# Editing a minibinder against a MIP18 family-like domain

The target was a MIP18 family-like domain-containing protein from Chloroflexota, and the sequence used may represent a single domain of it.

Target sequence: MNKTTWKITETHPRLAQKVEDCLRKVMDPELGMNVIELGLIREVIIEGVQAHVTMIFTSPFCPYAPRLLAACRTQVEQTLTMPTRISVGKEVWDRTFMEEDDAADWGLY

Starting design, a helical minibinder of 92 residues: MTLRDIIRLLDYFEDGDGSFAFIYAYRAIRRLKRRRPNARVDRAERLLDAAFRRAQAMAPGLDADELYELYRSEEFREAIREFYRLLREEAR

Co-folded model of the target and the binder:
Amino acid sequence: MNKTTWKITETHPRLAQKVEDCLRKVMDPELGMNVIELGLIREVIIEGVQAHVTMIFTSPFCPYAPRLLAACRTQVEQTLTMPTRISVGKEVWDRTFMEEDDAADWGLY
Amino acid sequence: MTLRDIIRLLDYFEDGDGSFAFIYAYRAIRRLKRRRPNARVDRAERLLDAAFRRAQAMAPGLDADELYELYRSEEFREAIREFYRLLREEAR
């Protein structure tokens, strides 16, 4: 399992689980999979009273990207009850980022 | 689905303004490369890589509002139109 380890998991493990649970509600409308399953959430950090989330996408020109960013920001902000910023990460998405390593047979190359 | 079929989807969207046609083309070309490799599909994949590198230079660090504004910018829309134009030429 290629699981991303967020900084919040080390600093606030119970909150990290809540963030993961809430983000599983956010769906990529093209793939019918949530942003956690796809491995799109690359980092979650709490600094003081603010959260920062780094997110990427399966395609460089995804027209849903701004809406997905906004949806994820809202979910984290509501769950943690703190101001949350979300931004696009530098990583290039790869199918090995998915929770299930055998997802390659789903035609996501 | 063939490269020609993928191009018909792009023609449906006429100007290529970041519609879901790009997402379908991206996925379909990757799948076609795996199943039926040939020189035209290899060139289509290289076009995808080039489009990805260009987007990679524009998007990192942006939030939702900033990314939305990027997608509305003429520079971004022109990059998408150029990608679609080149892809159509390769499928010819």
């Amino acid at each position: 399992m290629n699981k991303t380890t967020w900084k919040i998991t080390e600093t606030h493990p119970r909150l990290a689980q809540k963030v993961e649970d809430c983000l599983r509600k956010v769906m990529d409308p093209e793939l019918g999979m949530n942003v956690i399953e796809l491995g799109l959430i690359r980092e979650v950090i709490i600094e003081g009273v603010q959260a920062h989330v780094t997110m990427i996408f399966t395609s460089p020109f995804c027209p849903y990207a701004p809406r997905l960013l906004a949806a994820c920001r809202t979910q984290v902000e509501q769950t943690l009850t703190m101001p949350t910023r979300i931004s696009v990460g530098k990583e290039v998405w790869d199918r090995t980022f998915m929770e299930e390593d055998d997802a390659a047979d789903w035609g996501l190359y | 689905m063939t490269l020609r079929d993928i191009i018909r989807l792009l023609d449906y969207f006429e100007d290529g303004d970041g519609s879901f046609a790009f997402i379908y083309a991206y996925r379909a070309i990757r799948r076609l490369k795996r199943r039926r490799p040939n020189a035209r599909v290899d060139r289509a994949e290289r076009l995808l890589d080039a489009a990805f590198r260009r987007a990679q230079a524009m998007a990192p660090g942006l939030d939702a509002d900033e990314l939305y504004e990027l997608y509305r910018s003429e520079e971004f829309r022109e990059a998408i139109r150029e990608f679609y134009r080149l892809l159509r030429e390769e499928a010819r």

The site comprised the target loop S59-P60-F61-C62-P63, the adjoining helix bearing A65, P66 and L69, and the stretch from strand residue V88 to V92, with E30 and Y109 nearby. All structures and outcomes described here were computed, and none was measured in an experiment.

## Variant 1: I23V/F52E

Predicted binding was greatly improved by I23V/F52E, which became the running best. In binder helix 2, the smaller V23 kept contact with target P63 and exchanged C62 for S59. In helix 3, E52 lay against target P60 and V92, as phenylalanine had, so an aromatic ring appeared dispensable there. Binder Y26 also reached target S59, and binder R27 hydrogen-bonded to T58. The helices may have seated better with less bulk, but neither edit was tested alone.

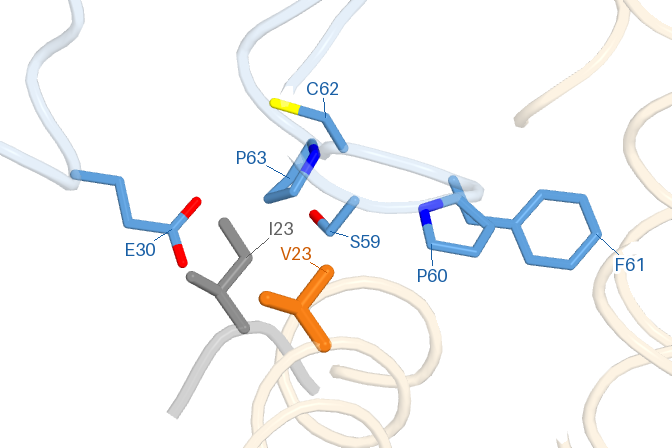
I23V near target E30 and S59 through P63, with the old side chain gray, the new one orange and target residues blue. These views use one predicted model apiece and draw its polar contacts as dashes; the description keeps to bonds found in a majority of the models.

## Variant 2: R27L/R34E/E52A

R27L/R34E/E52A was predicted to be deleterious and was discarded. Leucine at binder position 27 could preserve neither the salt bridge to target E30 nor the hydrogen bond to T58. Binder E34 traded arginine's contacts with target Y109 for a salt bridge to R95, while binder A52 no longer reached V92. The new charge pair apparently did not offset the losses, which also included binder contacts with target R85.

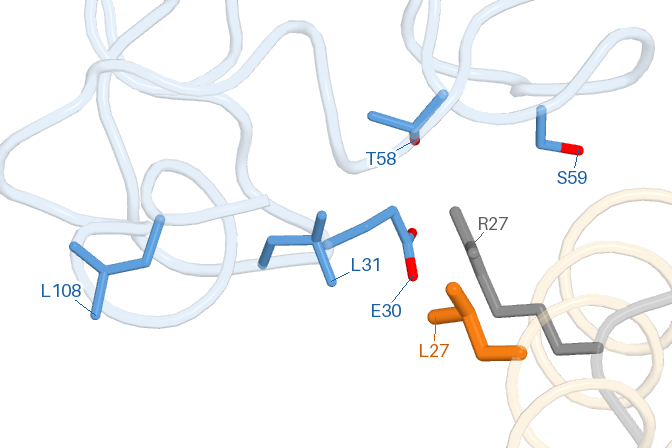
R27L with target E30, L31, T58, S59 and L108.

## Variant 3: Y71R

Y71R was computed to be strongly unfavorable and was rejected. Y71, in binder helix 4, had rested against target F61, C62, P63 and P66 while hydrogen-bonding to the C62 backbone. With arginine, the complex could not be modelled reliably. A flexible, charged side chain was probably a poor substitute for a ring on this largely nonpolar surface.

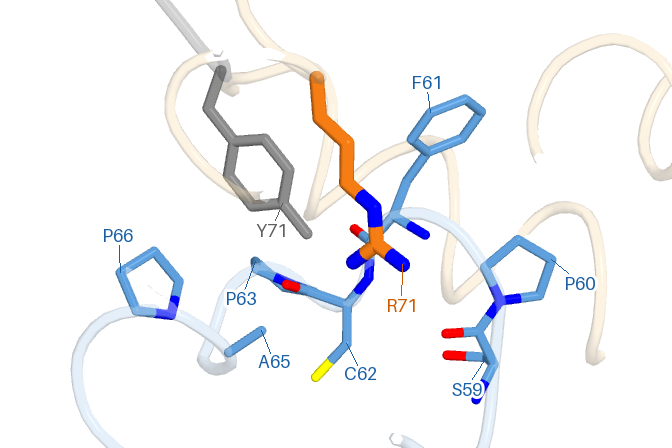
Y71R laid onto the earlier design's pose, with target S59 through P63, A65 and P66.

## Variant 4: A55M/A59I/Y68F

The A55M/A59I/Y68F variant was predicted to bind more tightly and became the running best. In binder helix 3, M55 placed a longer side chain against target P60 and F61, and I59 met P60 and V88, where alanine had only grazed V88. In helix 4, F68 retained contact with target P66 without the tyrosine hydroxyl. Fuller nonpolar packing plausibly outweighed a lost hydrogen bond from binder Q56 to the target K90 backbone, although the individual contributions were unresolved.

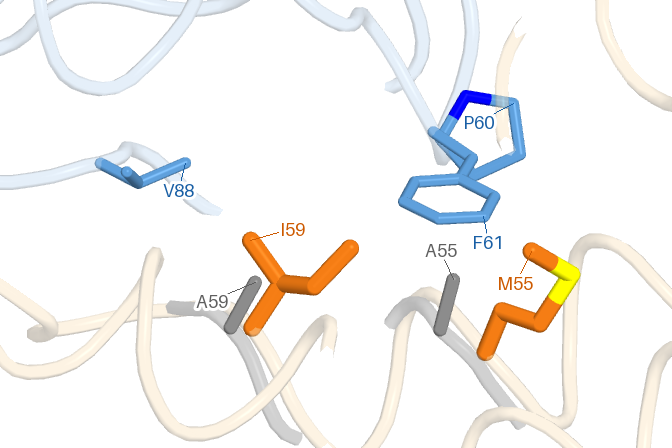
A55M and A59I with target P60, F61 and V88.

## Variant 5: Y71R

On the new background, Y71R reduced predicted binding and was not kept. Binder R71 still touched target P66, but the tyrosine's contacts with F61 and A65 disappeared, along with its hydrogen bond to the C62 backbone. This supported the inference that tyrosine suited the position by combining a broad ring with a hydrogen-bonding group.

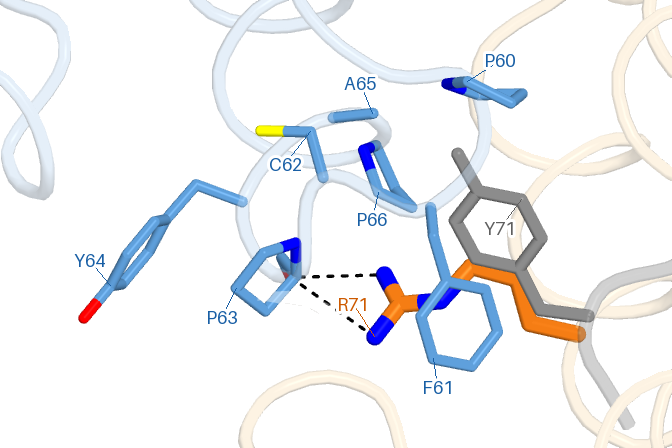
Y71R with target P60 through P66.

## Variant 6: F22T

F22T was computed to be unfavorable, leaving the running best in place. In binder helix 2, phenylalanine had spanned target P60 and F61, whereas threonine reached only F61. Binder Y26 and Q56 also lost touch with target P60. A short polar side chain probably covered these two rings less effectively.

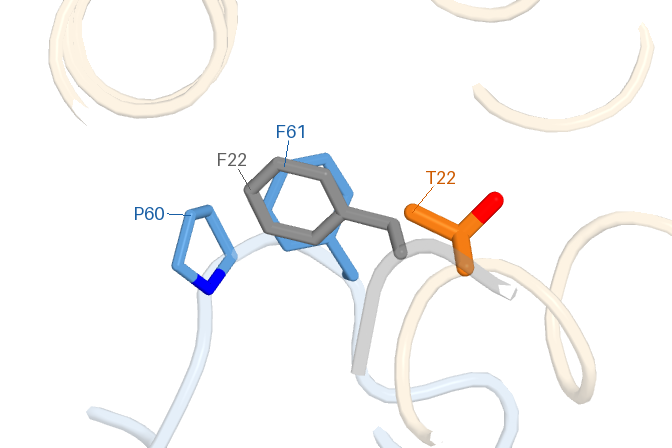
F22T beside target P60 and F61.

## Variant 7: S19V/M55V

Predicted binding was reduced by S19V/M55V, and both edits were dropped. In binder helix 2, V19 kept the serine's contacts with target F61 and P63, and in helix 3, V55 still met target P60 and F61. These unchanged partners did not explain the result. Valine branches close to the backbone and may have fitted either helix less well.

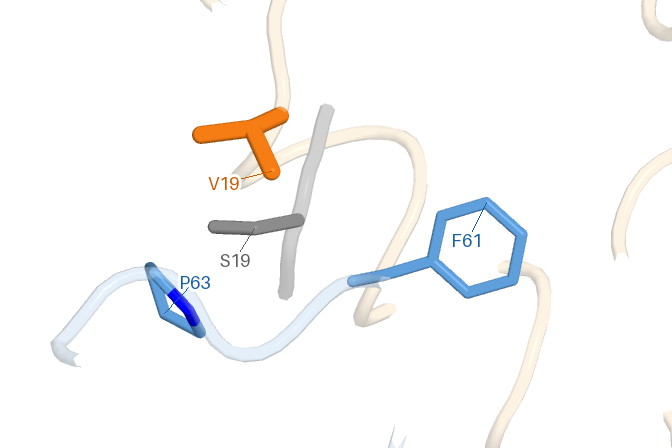
S19V beside target F61 and P63.

## Variant 8: D49R/F76M

The D49R/F76M variant was predicted to bind more weakly and was set aside. Binder position 49, in helix 3, had no persistent target contact with either charge. In helix 5, M76 still touched target F61, but without an aromatic ring, and binder R77 lost its contact there. Poorer packing around target F61 was a plausible cause, though an indirect effect of the charge reversal remained possible.

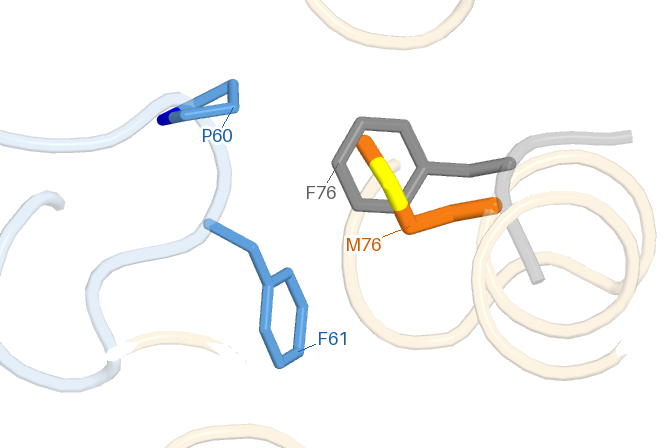
F76M beside target P60 and F61.

## Variant 9: S19Q/Q56F

S19Q/Q56F was predicted to be deleterious and was not carried forward. Binder Q19 replaced serine's packing against target F61 with a hydrogen bond to its backbone, and still touched P63. In helix 3, F56 met target P60 and V92, just as glutamine had. Neither the new bond nor the larger ring secured a gain, and the contacts gave no clear reason for the decline.

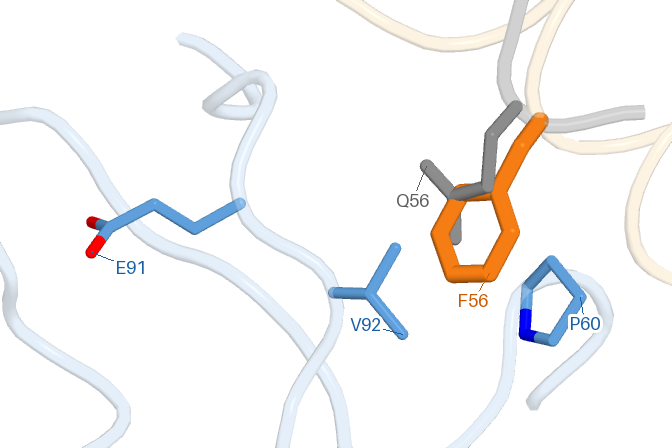
Q56F with target P60, E91 and V92.

## Variant 10: G61T

G61T sharply reduced predicted binding and was rejected. G61, in the loop between binder helices 3 and 4, had formed a backbone-to-backbone hydrogen bond with target V88. The threonine variant yielded no dependable model of the complex. Glycine adopts backbone angles that branched residues resist, and this freedom probably let the loop meet the target strand.

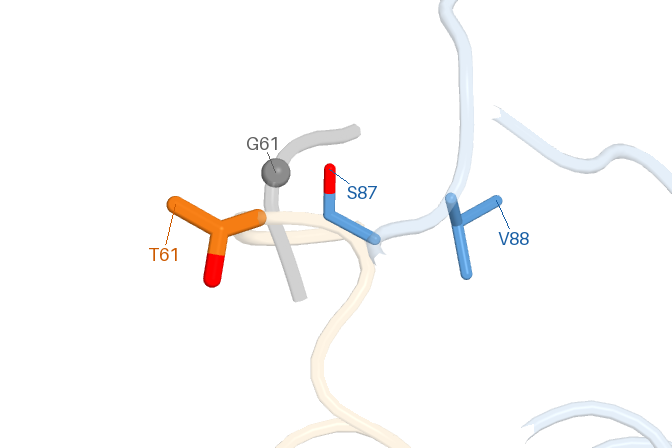
G61T laid onto the earlier design's pose, with target S87 and V88.

## Variant 11: R30D

The R30D variant was predicted to bind more weakly, so the arginine stayed. R30, in binder helix 2, had lain against target Y109, whereas aspartate found no lasting partner. The shorter, negatively charged side chain presumably lacked the reach and character to engage that ring. Binder F22 and Y26 also lost contact with target P60.

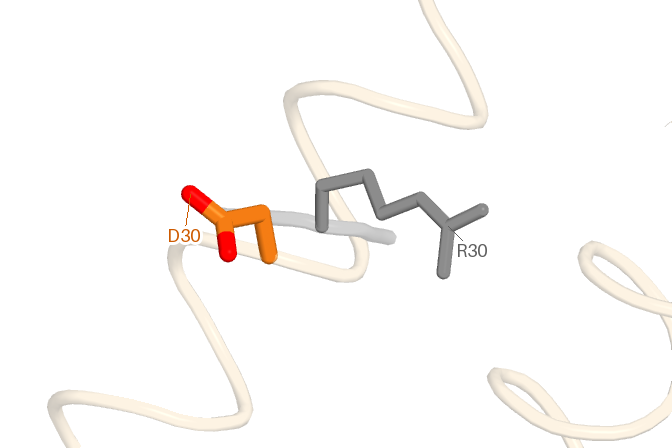
R30D with the old binder laid onto the new pose and no target residue close enough to be drawn.

## Variant 12: R27K/G61Q/Y71L

R27K/G61Q/Y71L was computed to be highly unfavorable and was discarded. The edits replaced the binder arginine paired with target E30, the glycine bonded to target V88 and the tyrosine bonded to the target C62 backbone. No reliable placement of the binder emerged. Lysine preserved the positive charge, so earlier results made the other two edits likelier causes, without proving either responsible.

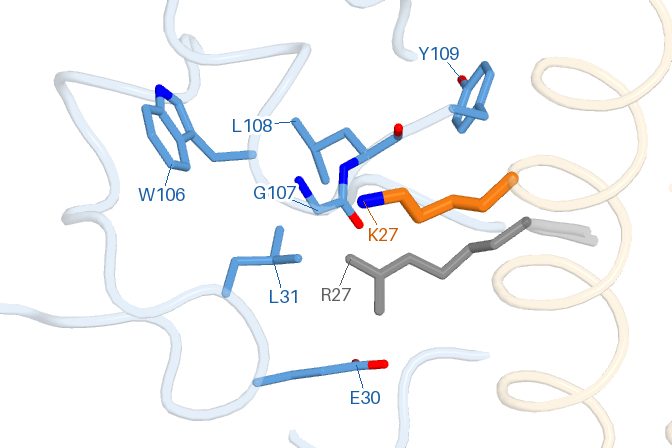
R27K laid onto the earlier design's pose, with target E30, L31 and W106 through Y109.

## Variant 13: L67F

Predicted binding was greatly reduced by L67F, which was not retained. In binder helix 4, leucine had touched target A65 and P66, and phenylalanine additionally reached F57, L69 and V88. Meanwhile, binder F22 and Y26 lost contacts with the target loop. The ring may have been too bulky for this recess, shifting the binder even as it touched more residues.

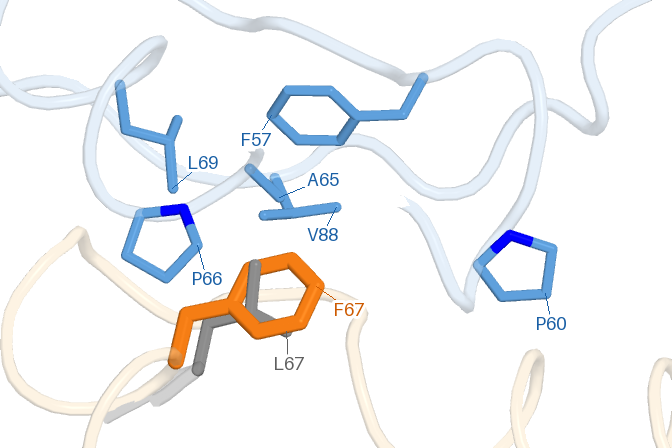
L67F among target F57, P60, A65, P66, L69 and V88.

## Variant 14: V23Q/E52D/I80K

V23Q/E52D/I80K was predicted to be deleterious, and the running best stood. Binder Q23 hydrogen-bonded to target E30 and S59, which valine had only brushed. However, the shorter binder D52 lost target V92, and K80, in binder helix 5, put a charged residue against target F61. These changes may have outweighed the hydrogen bonds, but their effects could not be separated.

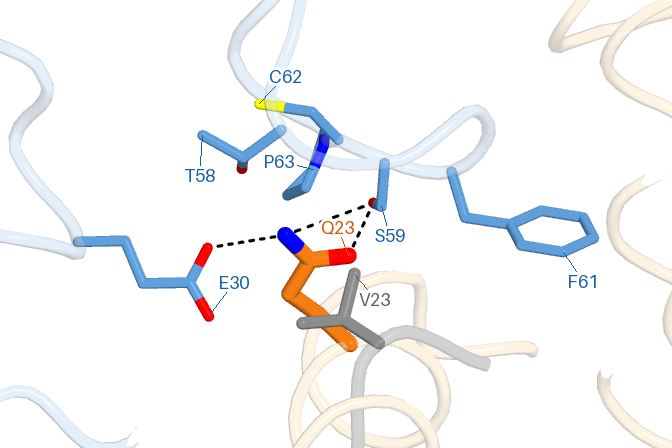
V23Q with target E30, T58, S59, F61, C62 and P63.

## Variant 15: R30V/Q56V/L67V

The R30V/Q56V/L67V variant was predicted to bind far more weakly and was dropped. Binder R30 had contacted target Y109, Q56 had met target P60 and V92, and L67 had met target A65 and P66. With valine at each position, the binder's placement became uncertain. Shortening all three side chains probably withdrew support from several parts of the interface at once.

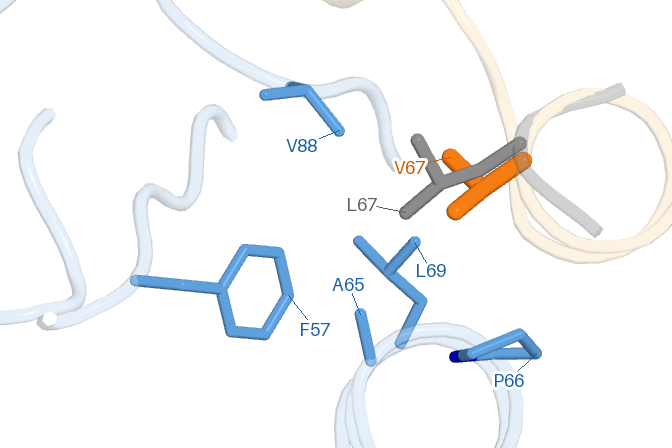
L67V with target F57, A65, P66, L69 and V88.

## Variant 16: G18R/P60Y

G18R/P60Y was computed to be unfavorable, and neither edit was kept. Binder G18, in the loop before helix 2, had grazed target F61, while arginine made no stable contact. Binder Y60 touched target G89 and K90, as proline had. Binder Q56 gained a hydrogen bond to the target G89 backbone, but binder S19, F22 and Y26 lost contacts with the target loop. Added bulk in either binder loop may have disturbed the fit.

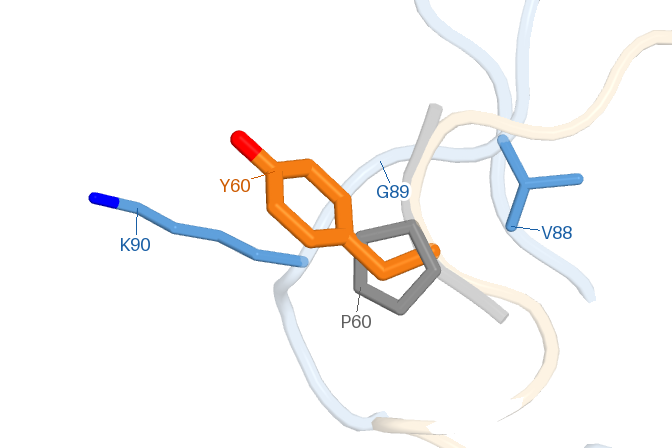
P60Y with target V88, G89 and K90.

## Variant 17: L62T/F68L

L62T/F68L was predicted to be strongly deleterious and was rejected. Binder loop residue L62 had hydrogen-bonded through its backbone to target V88, and binder F68 had rested on target P66. The variant gave no trustworthy bound structure. Threonine could offer the same backbone groups, so an altered loop shape or the loss of the ring at position 68 may have been responsible.

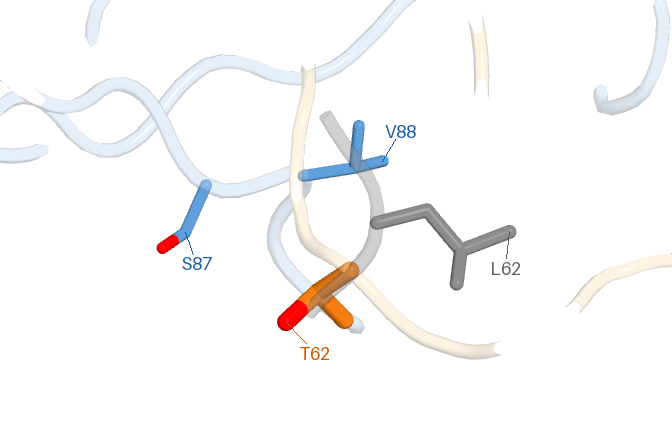
L62T beside target S87 and V88.

## Variant 18: P60A

Predicted binding was improved by P60A, which became the running best. Alanine in the binder loop kept contact with target K90 but gave up G89. Nearby, binder Q56 gained hydrogen bonds to the target backbone at G89 and E91, while binder Y26 gained one to the T58 backbone. Replacing the rigid proline with a small residue may have let the binder settle into these interactions.

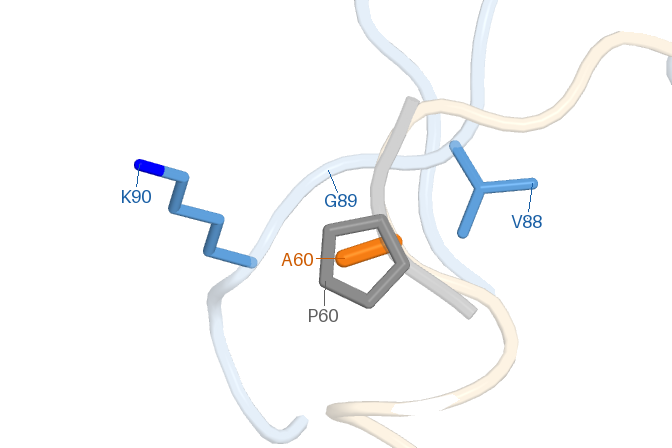
P60A with target V88, G89 and K90.

## What the predictions favor for this target

The best design overall carried I23V/F52E/A55M/A59I/P60A/Y68F. Its predicted binding was greatly improved over the start, and its interface was modelled with confidence.

Final design: MTLRDIIRLLDYFEDGDGSFAFVYAYRAIRRLKRRRPNARVDRAERLLDAAERRMQAMIAGLDADELFELYRSEEFREAIREFYRLLREEAR

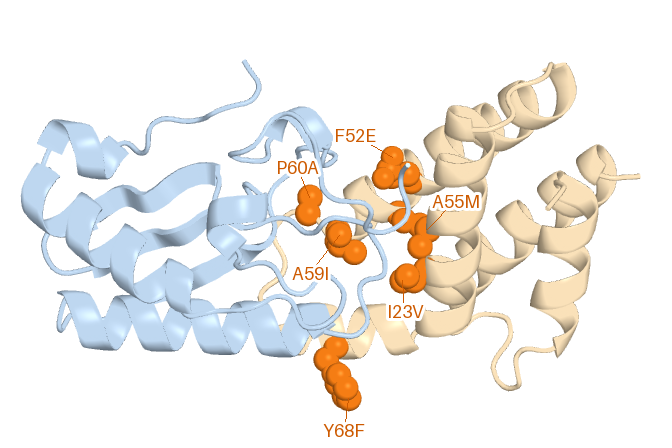
The whole final complex, with the target pale blue, the binder pale orange and side chains that differ from the start as orange spheres.

The predictions favored nonpolar and aromatic cover for target P60 and F61, supplied by binder F22, M55, I59, F76 and I80. Binder Y71 joined this cluster while hydrogen-bonding to the target backbone at P60 and C62. Beside the target helix, they favored a medium-sized leucine at binder position 67, accompanied by F68 against target P66.

At the target strand, the preferred binder loop had a small A60, followed by G61 and L62, whose backbones bonded to target V88. Around this core, binder Y26 and Q56 hydrogen-bonded to the target backbone, binder R27 paired with target E30, and binder E52 reached target V92. The arginine-rich end of helix 2 faced target Y109. Preferences drawn from combined edits remained tentative.

Single edits gave the clearest indications of what to avoid in the binder: arginine at 71, threonine at 22 or 61, aspartate at 30 and phenylalanine at 67. Extra contacts or hydrogen bonds did not guarantee better predicted binding, which appeared to depend on preserving the fit against both the target loop and its neighboring strand.